Designing a minibinder against a bacterial lysozyme

The target was a bacterial lysozyme, or possibly one domain of it, from a class of enzymes that cleave cell-wall peptidoglycan.

Target sequence: MKASNQLIVKIKEFEGLRLRAYRDSGGKPTIGYGHTLGVKMGQRITERQAEEMLEQDLWVAGRFPNTMKAIDTQGKYDAVVSFIFNLGVGNFKRSTLYRRILHHAPDRLIQAEFRRWVHSGGKVLPGLVKRREWEARRWVE

Starting binder, 89 residues: SERELRRKAEEIARRVRRLVERNRGKPPEEIIALVDELRKEAKRENPGIEKLDILVFYDPERNTMKVFLQAIDSEGNLVFIKLDVPLSR

Modelled complex:
């Protein structure tokens, strides 16, 4: 599977577009639609390059979900890829979300685990709440 | 300069395309390994490139190797090149 057009649109909304390098909330150099690989402050890209970087980053985020038998619909794939894109595959693999997916928990319990991941720096972030809610709903679509 | 970095990156991208095309009969995982060896060689040949990343994925739906090349020099210039190389000919 690969990212749906719906997921691509949503990642663009969640990340926003920046054509000049900036530091994210954790101080990490970032550019385009949340791209961090190899980014240095002072860098610039075109909108076309931002789109192509997003495609790369979605392929990277999709590596692990594509090995999982339990991820058998486009909605489930998109939800997990969005989560990994935002929080990393390491956080996903350590999560109760991942374990519930592996053990085929009821969808309601999997959706609840998506919704729990709303903190950054000890605070609930409204942007994460919106993102987790979209992922939880996408899981059953 | 960005112009010089782009010229070098485009030359490396052409080498990657030819490598994939010459190896179409091999499993995609072997092609990926060959591209990584090419990346190491190209990095060594171009000391002005501070970072050279070449990520390769197989798209089974189109039977195509997707290649993403990113080059960064010490001046902070960044060049990004995407290639799609079909394995069917």

The site centred on a helical stretch of the target, where Met53, Trp59 and Val60 offered nonpolar surface among Gln49, Glu52, Glu55, Gln56 and Arg63. Target loops supplied Lys2, His35, Leu37, Gly38, Lys40, Gln43 and Ile45. All structures and outcomes described here were computed, and none was measured in an experiment.

The starting binder met this site mainly with three strands. The first presented Glu50, Leu55, Phe57 and Asp59, the second Lys66, Phe68, Gln70 and Ile72, and the third Leu78, Phe80 and Lys82. Each step made one or more substitutions in the binder, starting from the best design so far, and was judged against that design.

Step 1. Glu50→Asp + Phe80→Tyr greatly reduced predicted binding and was discarded. Glu50 had formed a salt bridge with target Lys40, while Phe80 had rested against target Glu52, Met53 and Gln56. The variant could not be placed reliably on the target, so its contacts were unknown. The shorter aspartate may have reached the lysine poorly, or the tyrosine hydroxyl may have been costly to bury, but the two effects could not be separated.

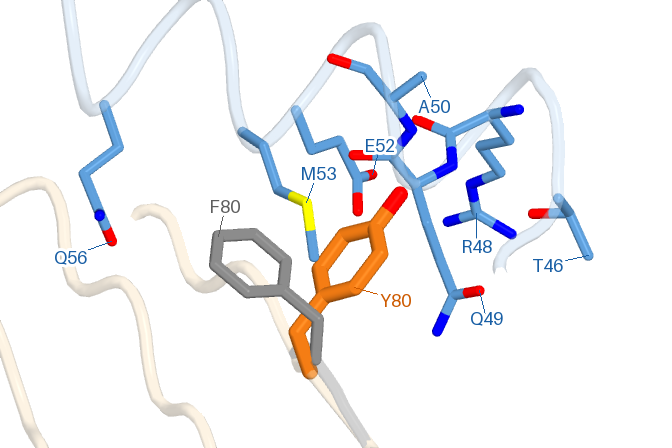
Phe80→Tyr overlaid on the earlier pose, with the old side chain gray, the new one orange and target residues, including Glu52, Met53 and Gln56, blue. These views use one predicted model apiece and draw its polar contacts as dashes; some don't hold up in repeat predictions, and the text doesn't count them.

Step 2. With Arg62→Glu, the modelled interface improved, and the substitution was kept. The arginine, in the loop after the first strand, had held a positive charge near target Lys2. Glutamate formed a salt bridge with that lysine, so the gain probably came from turning repulsion into attraction.

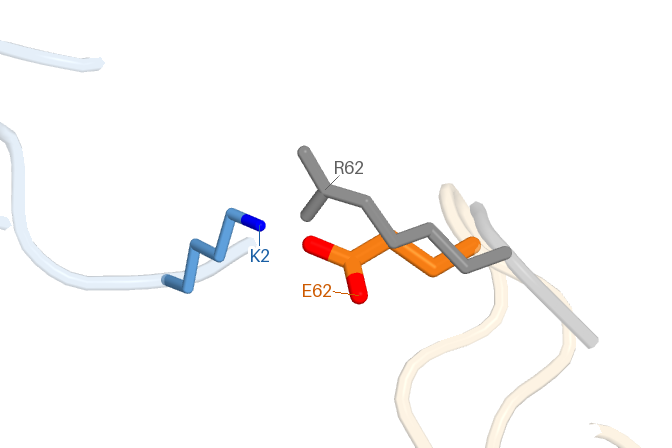
Arg62→Glu beside target Lys2.

Step 3. Pro60→Glu was predicted to stabilize the complex and was carried forward. Neither residue made a lasting contact with the target from this loop position, but the binder's neighbouring Asp59 now packed against target Lys2 as well as pairing with its charge. Removing proline may have let the loop adjust, or extra negative charge may have suited the lysine's surroundings.

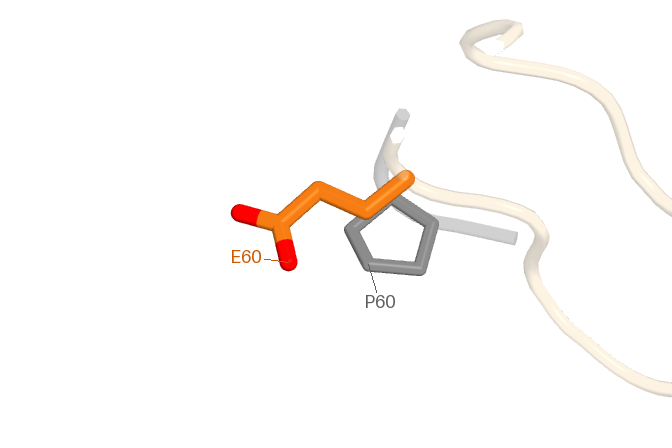
Pro60→Glu, with no target residue near enough to be drawn.

Step 4. Leu55→Gln + Asp59→Asn + Phe80→His made predicted binding much weaker, and none of the three was kept. Leu55 had lain against target Gln56, Asp59 against target Lys2 and Trp59, and Phe80 over the patch around target Met53. No dependable arrangement of the complex emerged. Two nonpolar side chains had become polar and a salt-bridging charge had been removed, and any of these changes could have been responsible.

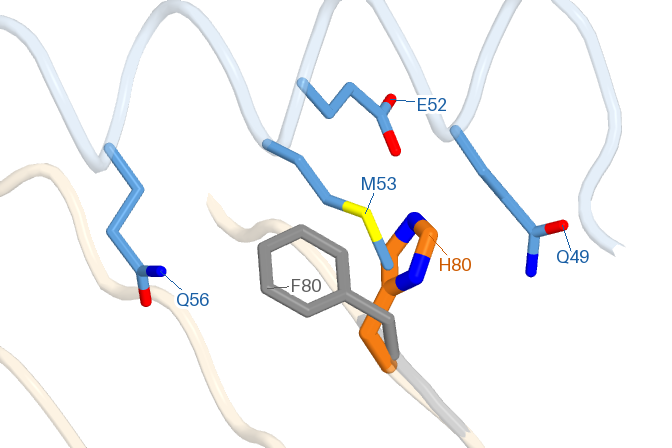
Phe80→His overlaid on the earlier pose, with target Gln49, Glu52, Met53 and Gln56.

Step 5. After Phe68→Tyr + Gln70→Met + Phe80→Met, the modelled interface deteriorated sharply, and the variant was dropped. Phe68 had packed against target Glu55, Gln56 and Trp59, and Gln70 had hydrogen-bonded to the backbone of target Leu37. The new binder's position was uncertain. An added hydroxyl at 68, a missing amide at 70 and the loss of a flat ring at 80 were all plausible causes.

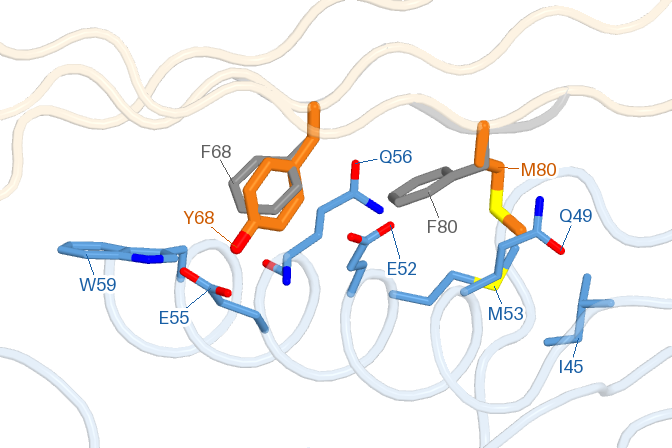
Phe68→Tyr + Phe80→Met overlaid on the earlier pose, with target residues including Met53, Glu55, Gln56 and Trp59.

Step 6. Gln70→Val alone was predicted to destabilize the complex severely and was set aside. Valine's short, nonpolar side chain could not supply the hydrogen bond to the backbone of target Leu37, and the variant found no convincing fit. This suggested that the target loop needed a partner with both reach and a polar tip.

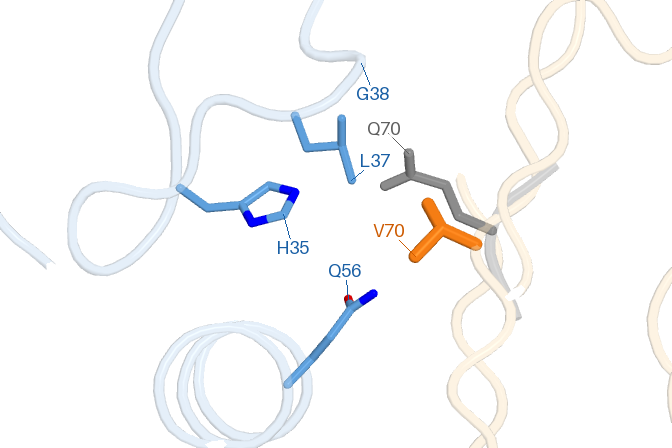
Gln70→Val with target His35, Leu37, Gly38 and Gln56.

Step 7. Asp53→Ser + Ile72→Thr improved predicted binding, giving a new best design so far. On the first strand, Asp53 had made no persistent contact, whereas serine grazed target Leu37. Ile72 had packed against target Gly38, and threonine only brushed Gly38 and Gln43. The binder's Gln70 also regained a hydrogen bond to target His35 that the starting design had made. Smaller, neutral polar side chains may have fitted this loop better, though neither substitution was tested alone.

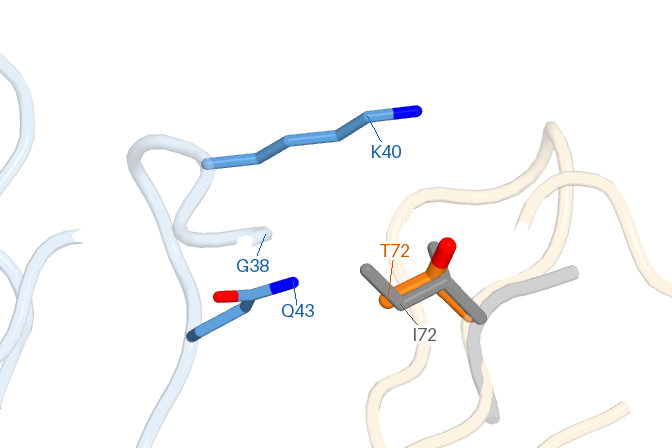
Ile72→Thr with target Gly38, Lys40 and Gln43.

Step 8. Lys51→Gly left predicted binding far weaker, so lysine stayed in place. This first-strand residue had touched target Leu37 only lightly, and glycine made no regular contact. A backbone hydrogen bond from binder Gly76 to target Gln43 also disappeared. So light a touch hardly explained so large a loss, and glycine's flexibility may have disturbed the nearby structure.

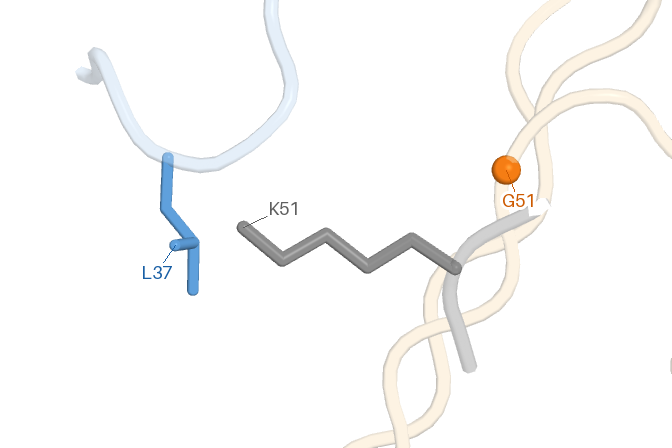
Lys51→Gly beside target Leu37.

Step 9. With Phe68→His, the modelled interface deteriorated badly, and the substitution was rejected. Phenylalanine had covered target Glu55, Gln56 and Trp59, whereas the histidine variant had no well-defined position on the target. Histidine's ring is aromatic too, but smaller and more polar, so the surface beside Trp59 apparently called for a larger hydrophobic one.

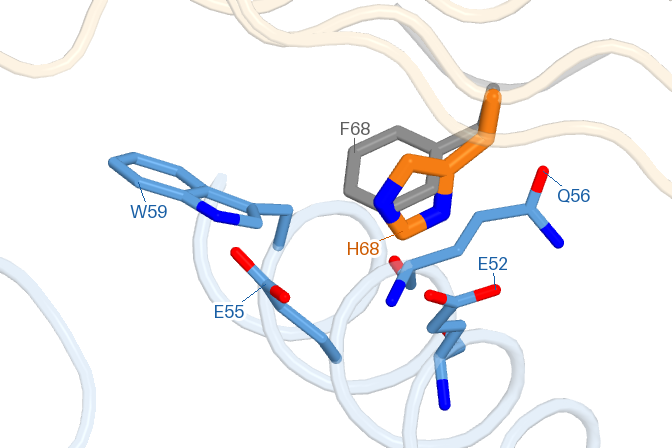
Phe68→His overlaid on the earlier pose, with target Glu52, Glu55, Gln56 and Trp59.

Step 10. Glu50→Leu reduced predicted binding and was not retained. The salt bridge to target Lys40 vanished, and leucine established nothing in its place. The penalty was smaller than those for the single substitutions at 68 and 70, suggesting that this charge pair helped without being essential to positioning the binder.

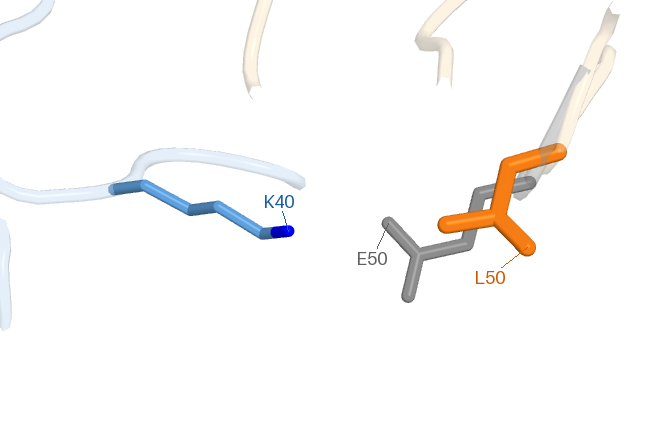
Glu50→Leu beside target Lys40.

Step 11. Ser53→Met + Asp59→Ala was predicted to destabilize the complex greatly and went no further. Ser53 had skimmed target Leu37, while Asp59 had paired with target Lys2 and leaned on Trp59. The variant's contacts could not be assigned with confidence. Alanine lacked the charge for the salt bridge, and methionine may have crowded the target loop, so either could have contributed.

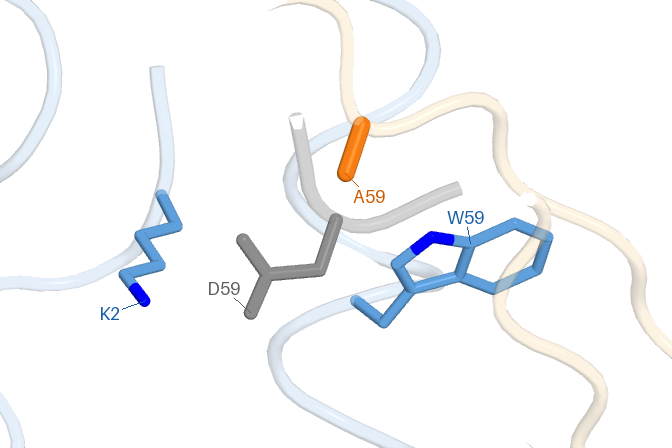
Asp59→Ala with target Lys2 and Trp59.

Step 12. For Leu55→Ile + Ser74→Phe, predicted binding was much weaker, and the best design so far stood. Leu55 had packed against target Gln56, and Ser74, in a loop, had had no regular partner. No trustworthy model of the new complex resulted. Isoleucine branches nearer the backbone and may have fitted poorly, or the bulky phenylalanine may have disturbed the binder's loop.

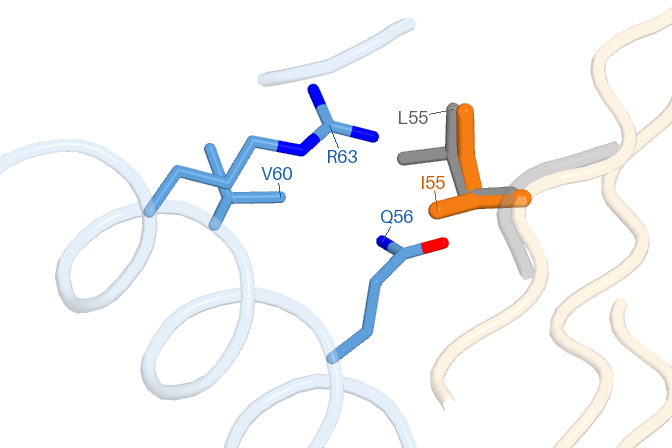
Leu55→Ile overlaid on the earlier pose, with target Gln56, Val60 and Arg63.

Step 13. Glu10→Arg left predicted binding essentially unchanged and was not adopted. Neither side chain engaged the target from this position in the binder's first helix. Binder Lys82 gained some packing against target Glu55, without evident benefit. Unlike the charge reversal in step 2, this one had no partner across the interface, which probably explained its lack of effect.

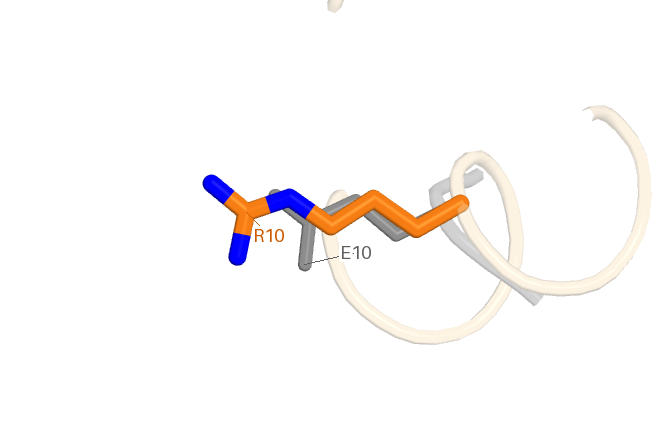
Glu10→Arg, with no target residue within drawing distance.

Step 14. Asp59→Tyr + Phe80→Asn caused the modelled interface to deteriorate steeply, and both were discarded. The binder could no longer be located reliably on the target. Tyrosine lacked the charge that had paired with target Lys2, and asparagine offered little of the nonpolar surface that had covered target Glu52, Met53 and Gln56. Either loss might have been enough.

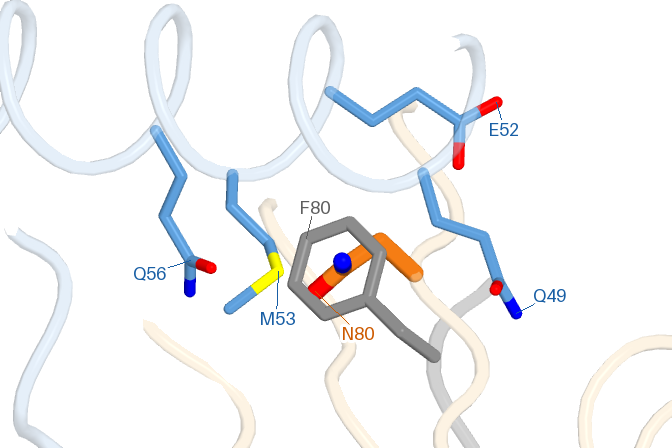
Phe80→Asn with target Gln49, Glu52, Met53 and Gln56.

Step 15. Ser1→Gly + Asp36→Asn + Arg39→Gln gave stronger predicted binding, and all three were carried forward. Position 1 lay at the binder's amino terminus, and positions 36 and 39 in its second helix. None had a sustained contact with the target before or after, so the contacts did not explain the gain.

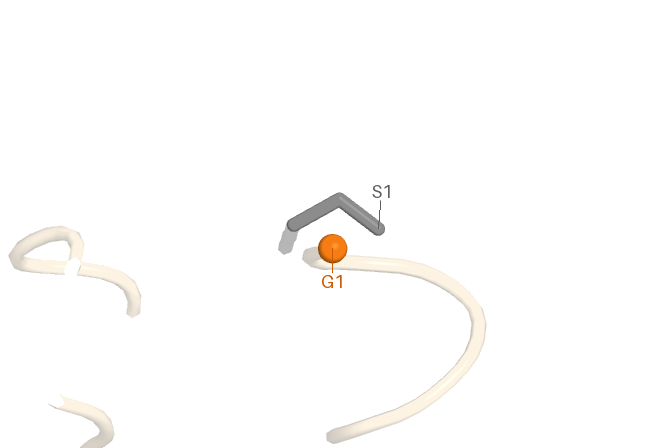
Ser1→Gly, with no target residue close enough to show.

Step 16. Arg6→Asn + Lys51→Gly was predicted to stabilize the complex and became the best design so far. Neither position 6, in the first helix, nor position 51 held a steady target contact before or after. Lys51→Gly alone had been very costly in step 8, but by now the lysine no longer touched target Leu37. The altered background or the accompanying Asn6 may have made the difference, and the contacts gave no reason for the improvement.

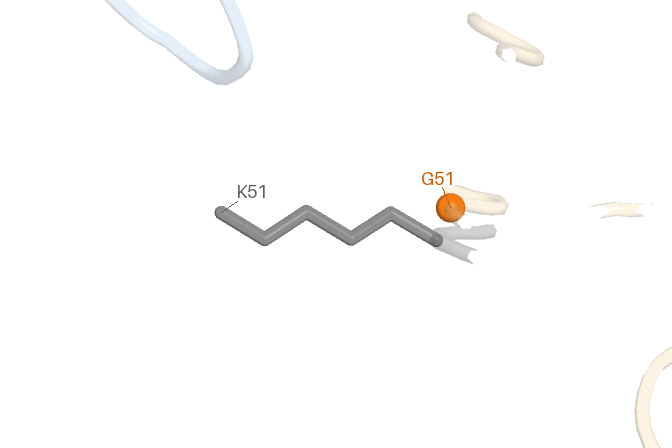
Lys51→Gly, with no target residue near enough to appear.

Step 17. Phe57→Trp sharply reduced predicted binding, so phenylalanine was retained. Its ring had nestled against target Trp59, Val60 and Arg63, while the tryptophan variant had no credible placement. Because both side chains are aromatic and largely nonpolar, the likeliest inference was that the larger ring did not fit.

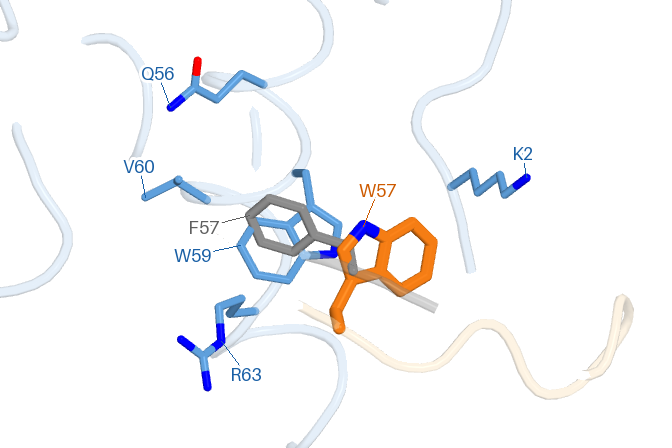
Phe57→Trp with target Lys2, Gln56, Trp59, Val60 and Arg63.

Step 18. With Phe68→Ser + Leu78→Phe, predicted binding was far weaker, and the pair was dropped. Phe68 had lain against target Glu55, Gln56 and Trp59, and Leu78 against target Gln43 and Met53. The new interface was too uncertain to read. Harm from losing the ring at 68 would agree with step 9, although added bulk at 78 may also have mattered.

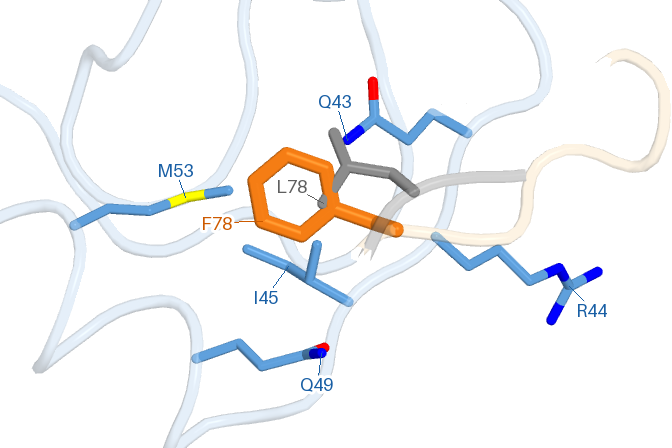
Leu78→Phe with target Gln43, Arg44, Ile45, Gln49 and Met53.

Step 19. Lys82→Pro was predicted to destabilize the complex heavily and was rejected. Lysine had packed against target Glu52 and Glu55 and formed a salt bridge with the latter, whereas proline scarcely reached Glu52. Binder Asp59 lost its hold on target Lys2, binder Leu55 shifted from target Gln56 to Leu37, and the backbones of binder Glu75 and Gly76 gained hydrogen bonds to target Arg44. Proline lacks both the charge and the backbone NH used in strand pairing, so it may have distorted the sheet and shifted the binder.

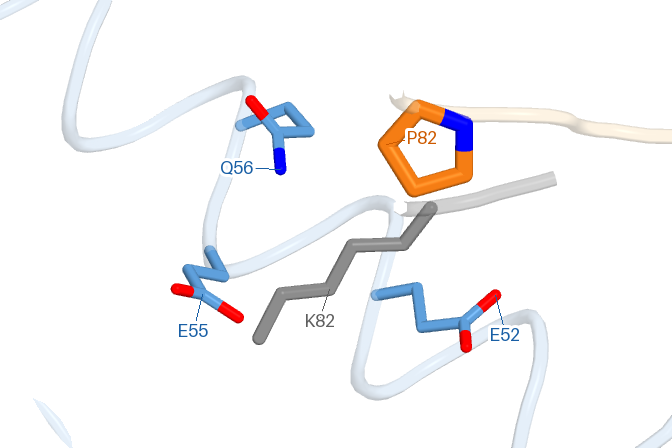
Lys82→Pro with target Glu52, Glu55 and Gln56.

The best design overall came from step 16, and its predicted binding was far stronger than that of the starting binder, with a confidently modelled interface. It carried Ser1→Gly + Arg6→Asn + Asp36→Asn + Arg39→Gln + Lys51→Gly + Asp53→Ser + Pro60→Glu + Arg62→Glu + Ile72→Thr.

Final sequence: GERELNRKAEEIARRVRRLVERNRGKPPEEIIALVNELQKEAKRENPGIEGLSILVFYDEEENTMKVFLQATDSEGNLVFIKLDVPLSR

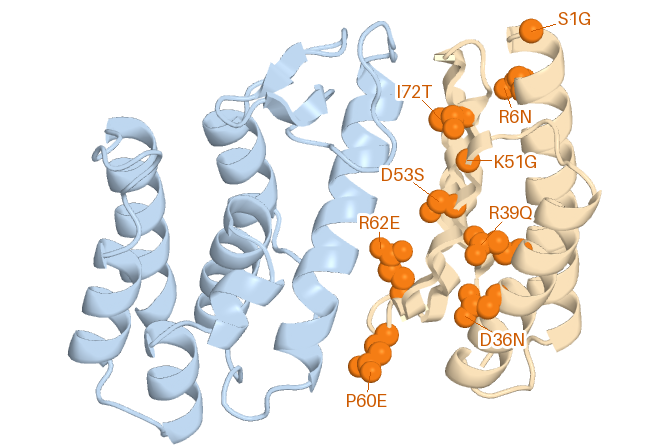
The final complex, with the target pale blue, the binder pale orange and the side chains that differ from the start as orange spheres.

Against this target, the predictions favored a sheet that laid hydrophobic side chains over the helical surface around Met53, Gln56, Trp59 and Val60. The binder's Leu55, Phe57, Phe68, Leu78 and Phe80 formed that core. The case for phenylalanine was clearest at 57 and 68, where tryptophan and histidine, respectively, were poor replacements. Positions 55, 78 and 80 were changed only alongside others, though every such variant fared much worse.

Around the core, the predictions favored complementary charges: binder Asp59 and Glu62 facing target Lys2, binder Glu50 facing target Lys40, and binder Lys66 and Lys82 facing target Glu55. They also favored glutamine at 70 to hydrogen-bond with target His35 and the Leu37 backbone, small polar residues at 53 and 72 taken together, and glutamate over proline at 60. The changes to avoid were resizing the core rings or making them more polar, placing positive charge beside target Lys2, removing salt bridges or the Gln70 amide, and putting proline into the third strand at 82.